Client: The site on DNA polymerase III subunit delta mixes exposed strand backbone, which needs hydrogen-bond partners, with greasy patches and scattered charges. How does one small protein satisfy all of that?

The target is: MMQIVKRLDLQDALTLIEGAATKATGINVPMCISVVDDGGHMIAFQRMEGGKILSVTLSDDKAYTAAISRKGTHEYNERCIPGNLVFGIHTSQRGRFSLVGGGLPIFQDEQVVGAIGCSGGMPEQDIECAQAGIDHWMARMRVGQ

The starting minibinder is: SNDDYALLLSFIKNQKRNGPRKIIFQTKDKEDQKYLIERAKELAKKYLDKDMAVVAYISKKGNLTFLIAPKSFFKSPAFDKLDFDDDDFEYFES

Computed backbone of the complex, before any changes:
Amino acid sequence: MMQIVKRLDLQDALTLIEGAATKATGINVPMCISVVDDGGHMIAFQRMEGGKILSVTLSDDKAYTAAISRKGTHEYNERCIPGNLVFGIHTSQRGRFSLVGGGLPIFQDEQVVGAIGCSGGMPEQDIECAQAGIDHWMARMRVGQ
Amino acid sequence: SNDDYALLLSFIKNQKRNGPRKIIFQTKDKEDQKYLIERAKELAKKYLDKDMAVVAYISKKGNLTFLIAPKSFFKSPAFDKLDFDDDDFEYFES
């Protein structure tokens, strides 16, 4: 049976990045910010000035993981401790599966339409910036409707 | 940087989306900008599908920006609304 898949476009991704970058500036933590579609393919990316080199690919891996798992990357932390049920999942996806907080799925009408990944600070700061991106995007959608 | 190059490589090699995609490097280091632009030219020549192109430019905010899209996008009005001055961009294709 054919399935209809909603997807973020470039303008959506840039709006998400704007919200995340604004939050990152406000907390003075430079970020790398990646937005991917529902298949984990990058739509847009920004490296803020001062963004850490490691964060370039890590932000992309966080976004990728959130899109394909439909969960925040932090949600796997406790489950992937040695002895727990999903230990080892981080070796899947040819090593791209990130357990580091800062990747969040993006939903529209209970469907994953993409994901955002932020990297640059502590996991809590990364999550905060990613969520600010989503909040900003949702606010812009409501105004444009 | 090597991570910036790796991202650029992945960005150009992965052409599974048909719509426009963009990466933005907020860097003022002109040597780094020149390095990344030259690498994008080489990668586009090597890996882009014939119907795709990459545009590199310095945005109005001073950010090195790469846009990958079908060639038809660059002839459309949507391209004219982007955040760079006039014809100050480089166009790369295979």

Consultant: It begins by pairing its first strand with the target's Ile43, Phe45 and Arg47, with its first helix alongside. Every structure and binding change here is a computational prediction, not an observation.

Client: Take the binder mutation D4N. Its Asp4 forms a salt bridge with target Arg47.

Consultant: Predicted binding is unchanged, so the starting design stays. Asn4 hydrogen-bonds to the same arginine, suggesting that a neutral partner is enough.

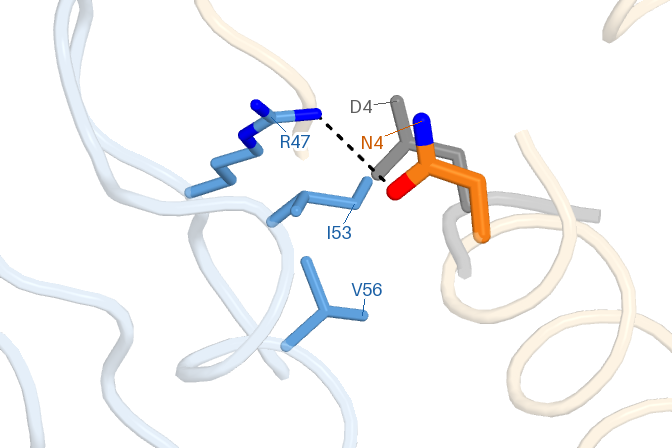
D4N beside target Arg47, Ile53 and Val56, with the old side chain gray, the new one orange and target residues blue. Dashes in these pictures mark polar contacts in a single prediction; only those that persist from model to model count as bonds in the text.

Client: And N14R? Binder Asn14 only grazes target His41.

Consultant: It scores level and is not kept. Arg14 finds no lasting partner, while the salt bridge to target Asp37 passes from binder Arg17 to Arg21.

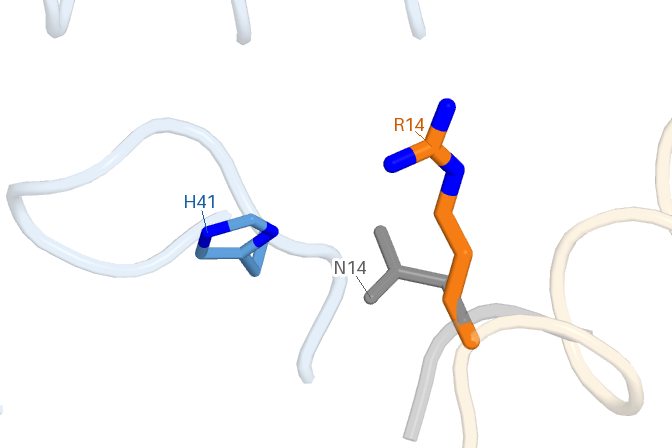
N14R near target His41.

Client: What about K16N, I24Q and L67T together? Lys16 rests against target His41, Leu67 brushes target Leu10, and Ile24 touches target Gln46 while its backbone pairs with Phe45 and Arg47.

Consultant: That mutant scores far below the start, with no reliable bound arrangement. Replacing hydrophobic side chains with polar ones may be responsible, but the mutations cannot be separated here.

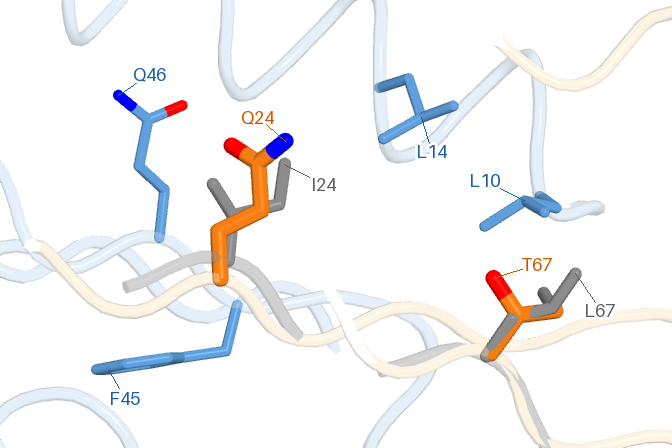
I24Q and L67T laid onto the earlier design's pose, with target Leu10, Leu14, Phe45 and Gln46.

Client: Then I24T alone, at that same strand-pairing position?

Consultant: Predicted binding is greatly reduced, and again the binder cannot be placed with confidence. Threonine keeps the branching that suits a strand, so the likely loss is isoleucine's larger, nonpolar surface.

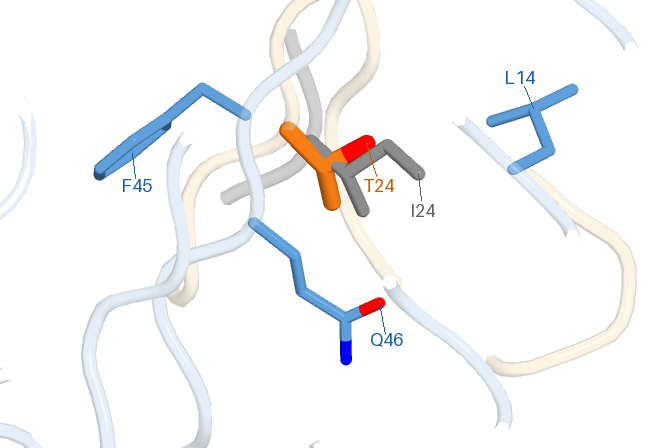
I24T laid onto the earlier design's pose, with target Leu14, Phe45 and Gln46.

Client: How does K22A fare? Lys22 makes backbone hydrogen bonds with target Ile43 and Phe45.

Consultant: It is predicted to bind more tightly and becomes the best design so far. Ala22 keeps those bonds and the binder shifts: its Ile24 reaches target Ile17 and its Phe73 reaches target Leu10, while its first helix gives up some contacts. Removing a long, charged side chain probably lets it settle against this hydrophobic patch.

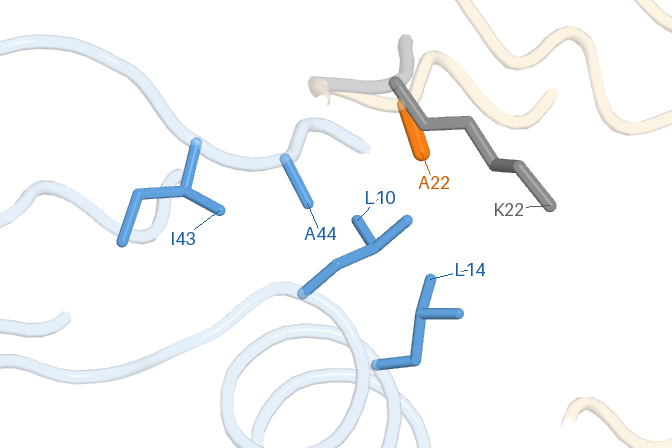
K22A with target Leu10, Leu14, Ile43 and Ala44.

Client: With Ala22 in place, what does T65N do? Thr65, on the binder's third strand, has no lasting target contact.

Consultant: Predicted binding stays the same, and Thr65 remains. Asparagine doesn't engage the target either.

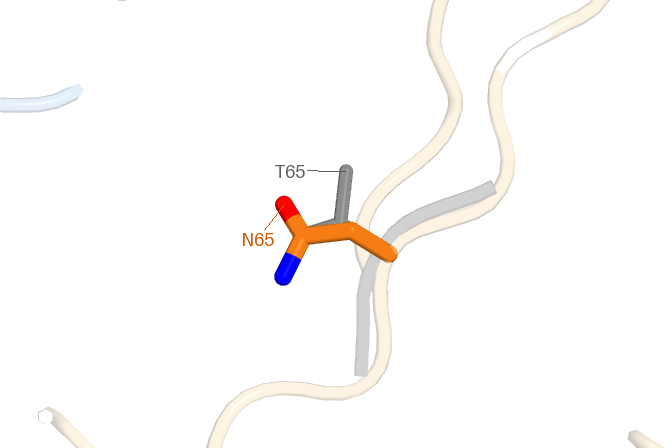
T65N, with no target residue close enough to draw.

Client: What of R21W? Binder Arg21 lies against target Met42 and Ile43.

Consultant: It scores below the best design so far. Trp21 keeps Ile43 but loses Met42, and binder Gln26 trades its hydrogen bond with target Gln46 for one to the Glu49 backbone. A rigid ring may fit here less well than a flexible chain.

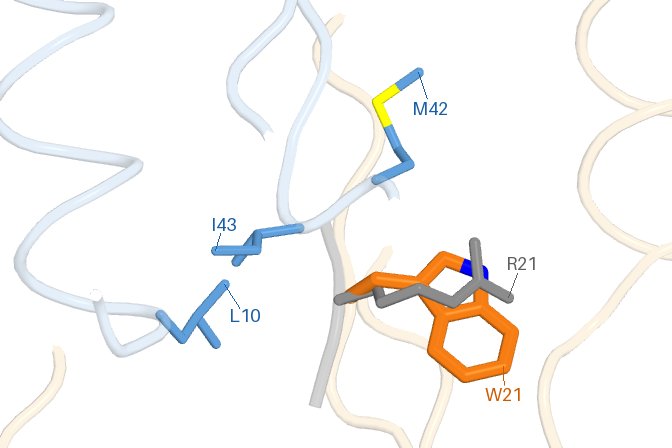
R21W with target Leu10, Met42 and Ile43.

Client: And the charge reversal R17E? In this design, the binder's Arg17 has no steady hold on the target.

Consultant: There is no real change in predicted binding, so arginine stays. Glu17 is equally unengaged, which probably explains the tolerance.

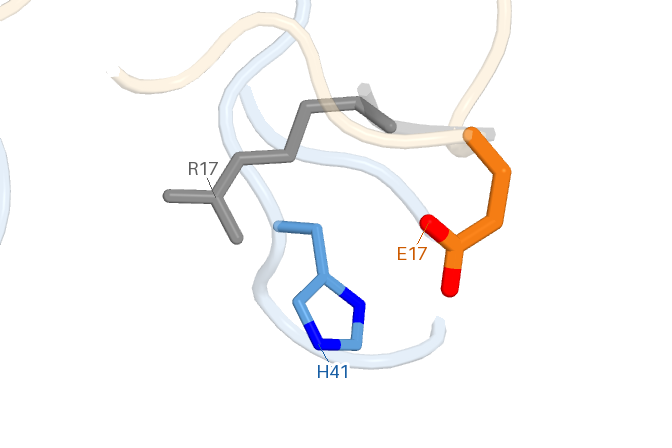
R17E near target His41.

Client: How about K61R? Binder Lys61 just skims target Glu18 and Thr22.

Consultant: The mutant scores about the same and is set aside. Arg61 does form a salt bridge with Glu18, but an ion pair on a loop may only repay the cost of shedding water and losing mobility.

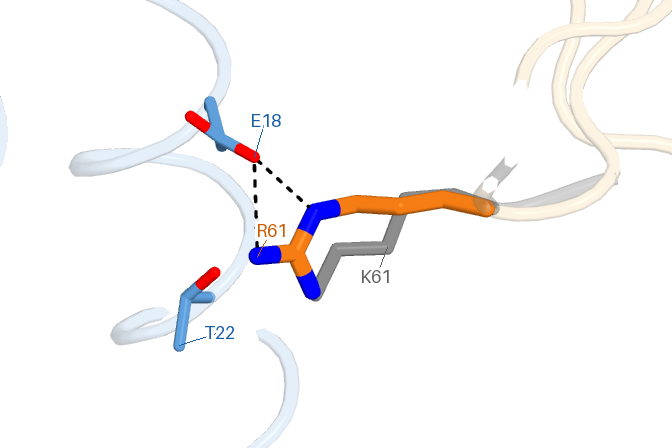
K61R with target Glu18 and Thr22.

Client: What happens with R21F, replacing the arginine that touches target Met42 and Ile43?

Consultant: It is predicted to bind more weakly. Like tryptophan, Phe21 holds Ile43 and loses Met42, and new contacts elsewhere don't compensate. Both results suggest that aromatic rings suit this spot poorly.

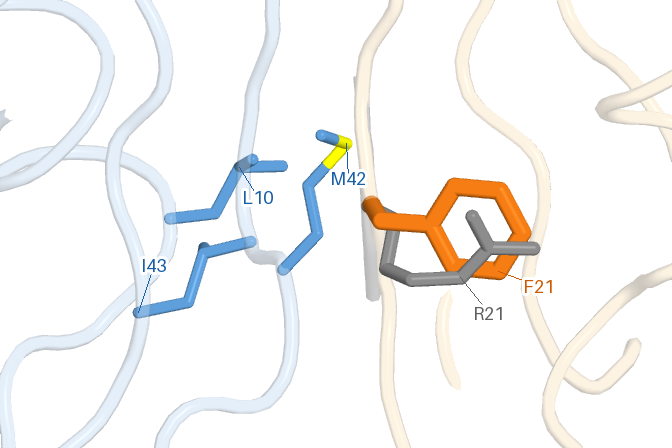
R21F with target Leu10, Met42 and Ile43.

Client: Consider N18Y, I24N and Q26W. Asn18 grazes target Arg7 and His41, and Ile24 touches target Ile17 and Gln46. Gln26 hydrogen-bonds to target Gln46, lies against Met48 and pairs with the Arg47 and Glu49 backbone.

Consultant: Predicted binding is sharply reduced. Tyr18 gains contact with target His41 and Met42. However, Asn24 loses target Ile17 despite keeping its strand pairing, and Trp26 retains only Met48. Either loss could matter, and the first echoes I24T.

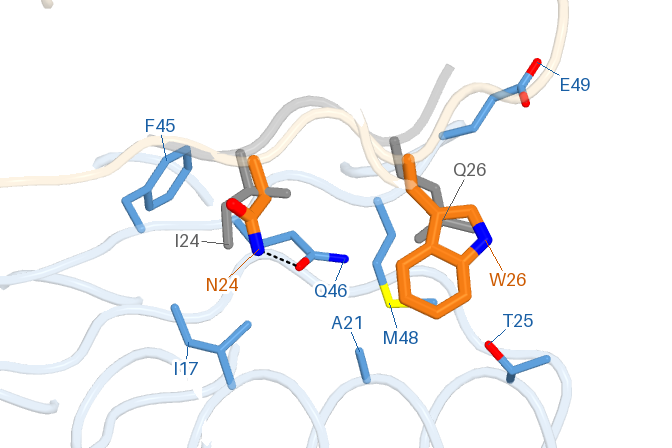
I24N and Q26W with target Ile17, Phe45, Gln46, Met48 and Glu49.

Client: And I58L? Ile58, on the binder's second strand, makes no steady target contact.

Consultant: This mutant scores above the K22A design and is now the best design so far. Leu58 doesn't engage the target either. Binder Gln26 moves from target Gln46 toward Glu49, and binder Ile24 loses target Ile17. The contacts don't explain the gain, though adjusted packing within the binder might.

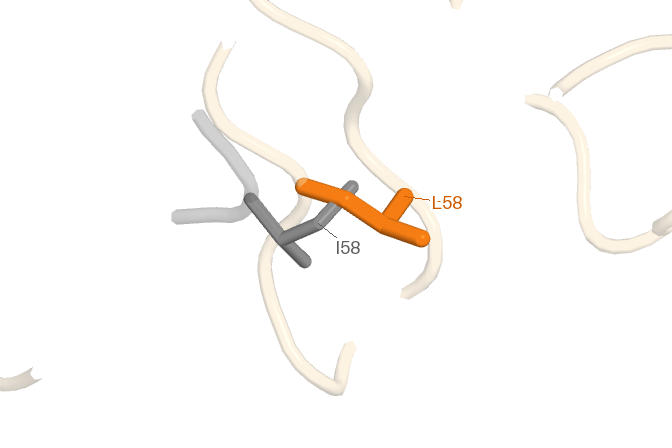
I58L, with no target residue close enough to draw.

Client: On that background, what about A22Y, Q26E and L82H? Ala22 pairs with target Ile43 and Phe45, Gln26 contacts target Arg47, Met48 and Glu49, and Leu82 touches target Gln11.

Consultant: The combination is predicted to bind much more weakly, and no dependable complex emerges. Tyrosine could crowd the space alanine fits, and glutamate could repel target Glu49, but no single mutation can be blamed.

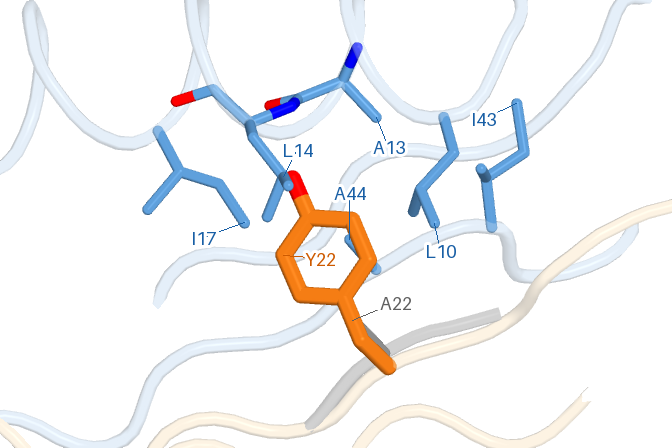
A22Y laid onto the earlier design's pose, with target Leu10, Leu14, Ile17, Ile43 and Ala44.

Client: What does Q26S do to the glutamine's hold on target Arg47, Met48 and Glu49?

Consultant: Predicted binding is essentially unchanged, so Gln26 stays. Ser26 pairs with the Arg47 and Glu49 backbone, touches Met48 and hydrogen-bonds to target Gln46. A small polar side chain apparently suffices.

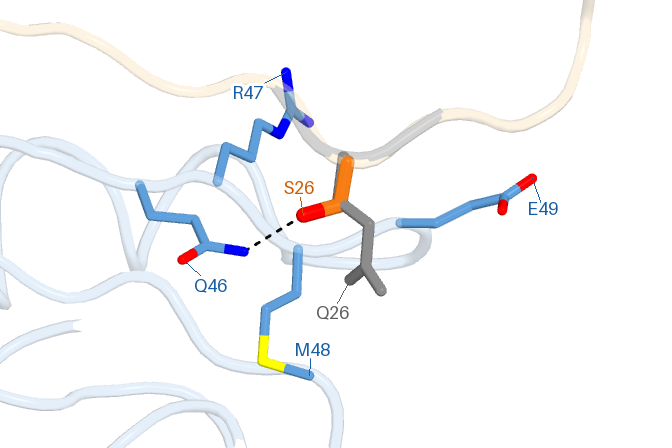
Q26S with target Gln46, Arg47, Met48 and Glu49.

Client: How do D4N, F25L and F73Y fare together? Asp4 has its salt bridge with target Arg47, Phe25 brushes that arginine, and Phe73 rests on target Leu10.

Consultant: Predicted binding is improved, and all three carry into the best design so far. Asn4 hydrogen-bonds to Arg47, while Leu25 and Tyr73 touch the target only lightly. Elsewhere, binder Lys28 and Asn63 gain hydrogen bonds to target Glu49 and Gln46, respectively, and binder Leu82 reaches target Leu14. The benefit may therefore be indirect. D4N alone was neutral earlier, but the credit here can't be divided.

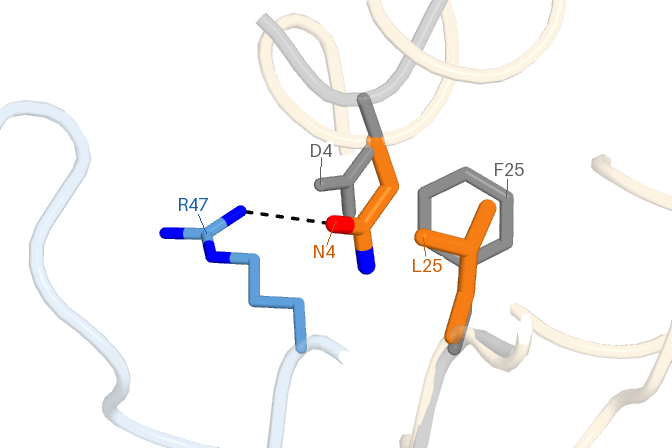
D4N and F25L with target Arg47.

Client: And Y73M, given that Tyr73 only skims target Leu10?

Consultant: It scores below the tyrosine design. Met73 has no lasting target contact, binder Leu82 and Phe84 lose target Leu14, and binder Asp83 loses its backbone hydrogen bond to target Gln11. An aromatic ring at 73 may brace that loop.

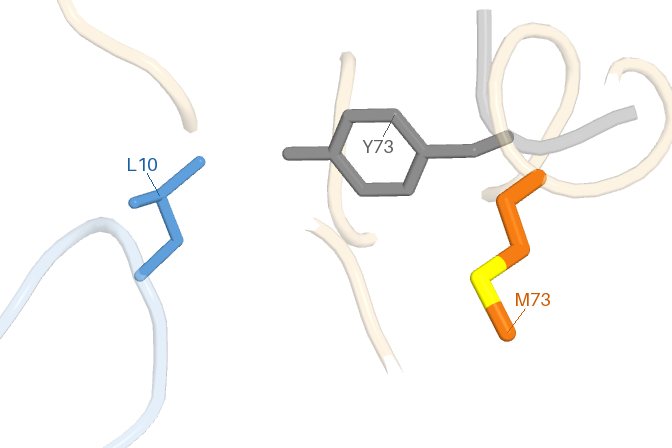
Y73M near target Leu10.

Client: What about Q26L? Gln26 still pairs with target Arg47, touches Met48 and hydrogen-bonds to the Glu49 backbone.

Consultant: This mutant is predicted to bind far more weakly. Leu26 keeps the Arg47 pairing and touches Glu49, but loses Met48 and the Glu49 hydrogen bond. The bonds from binder Lys28 and Asn63 also disappear. Since serine was tolerated, this spot probably needs a side chain that can join the surrounding polar network.

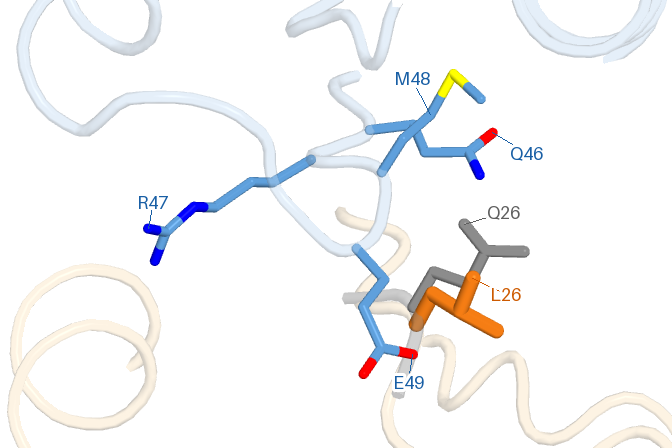
Q26L with target Gln46, Arg47, Met48 and Glu49.

Client: Which design comes out best overall?

Consultant: The one carrying D4N, K22A, F25L, I58L and F73Y. It scores far above the start, and its interface is confidently predicted.

Its sequence is: SNDNYALLLSFIKNQKRNGPRAIILQTKDKEDQKYLIERAKELAKKYLDKDMAVVAYLSKKGNLTFLIAPKSYFKSPAFDKLDFDDDDFEYFES

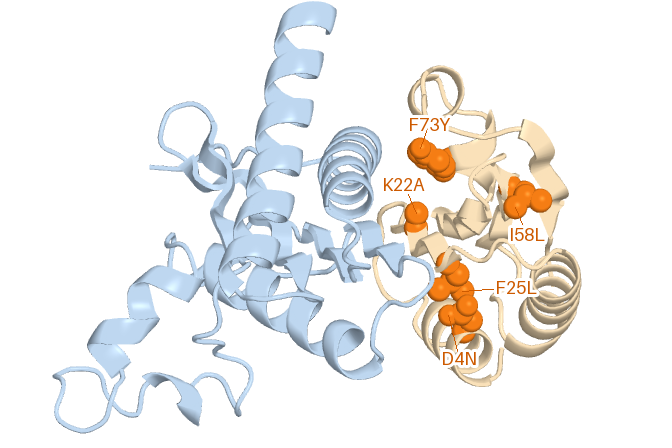
The final complex, with the target pale blue, the binder pale orange and side chains that differ from the start as orange spheres.

Client: So what does this target want from a binder?

Consultant: The predictions favor a strand whose positions 22, 24 and 26 pair with target Ile43, Phe45 and Arg47. They favor small alanine at 22, hydrophobic isoleucine at 24, and a neutral hydrogen-bonding residue, glutamine or serine, at 26.

Around that strand, binder Pro20, Leu67, Leu82 and Phe84 cover the target's Leu10 and Leu14 patch, apparently helped by an aromatic residue at 73. Leucine is preferred at binder position 58, and either aspartate or asparagine at 4 can partner target Arg47.

The predictions argue against polar replacements at 24, leucine at 26, aromatic rings in place of Arg21, and methionine at 73. Changing charge or adding a salt bridge on the binder's outlying loops brings no predicted gain.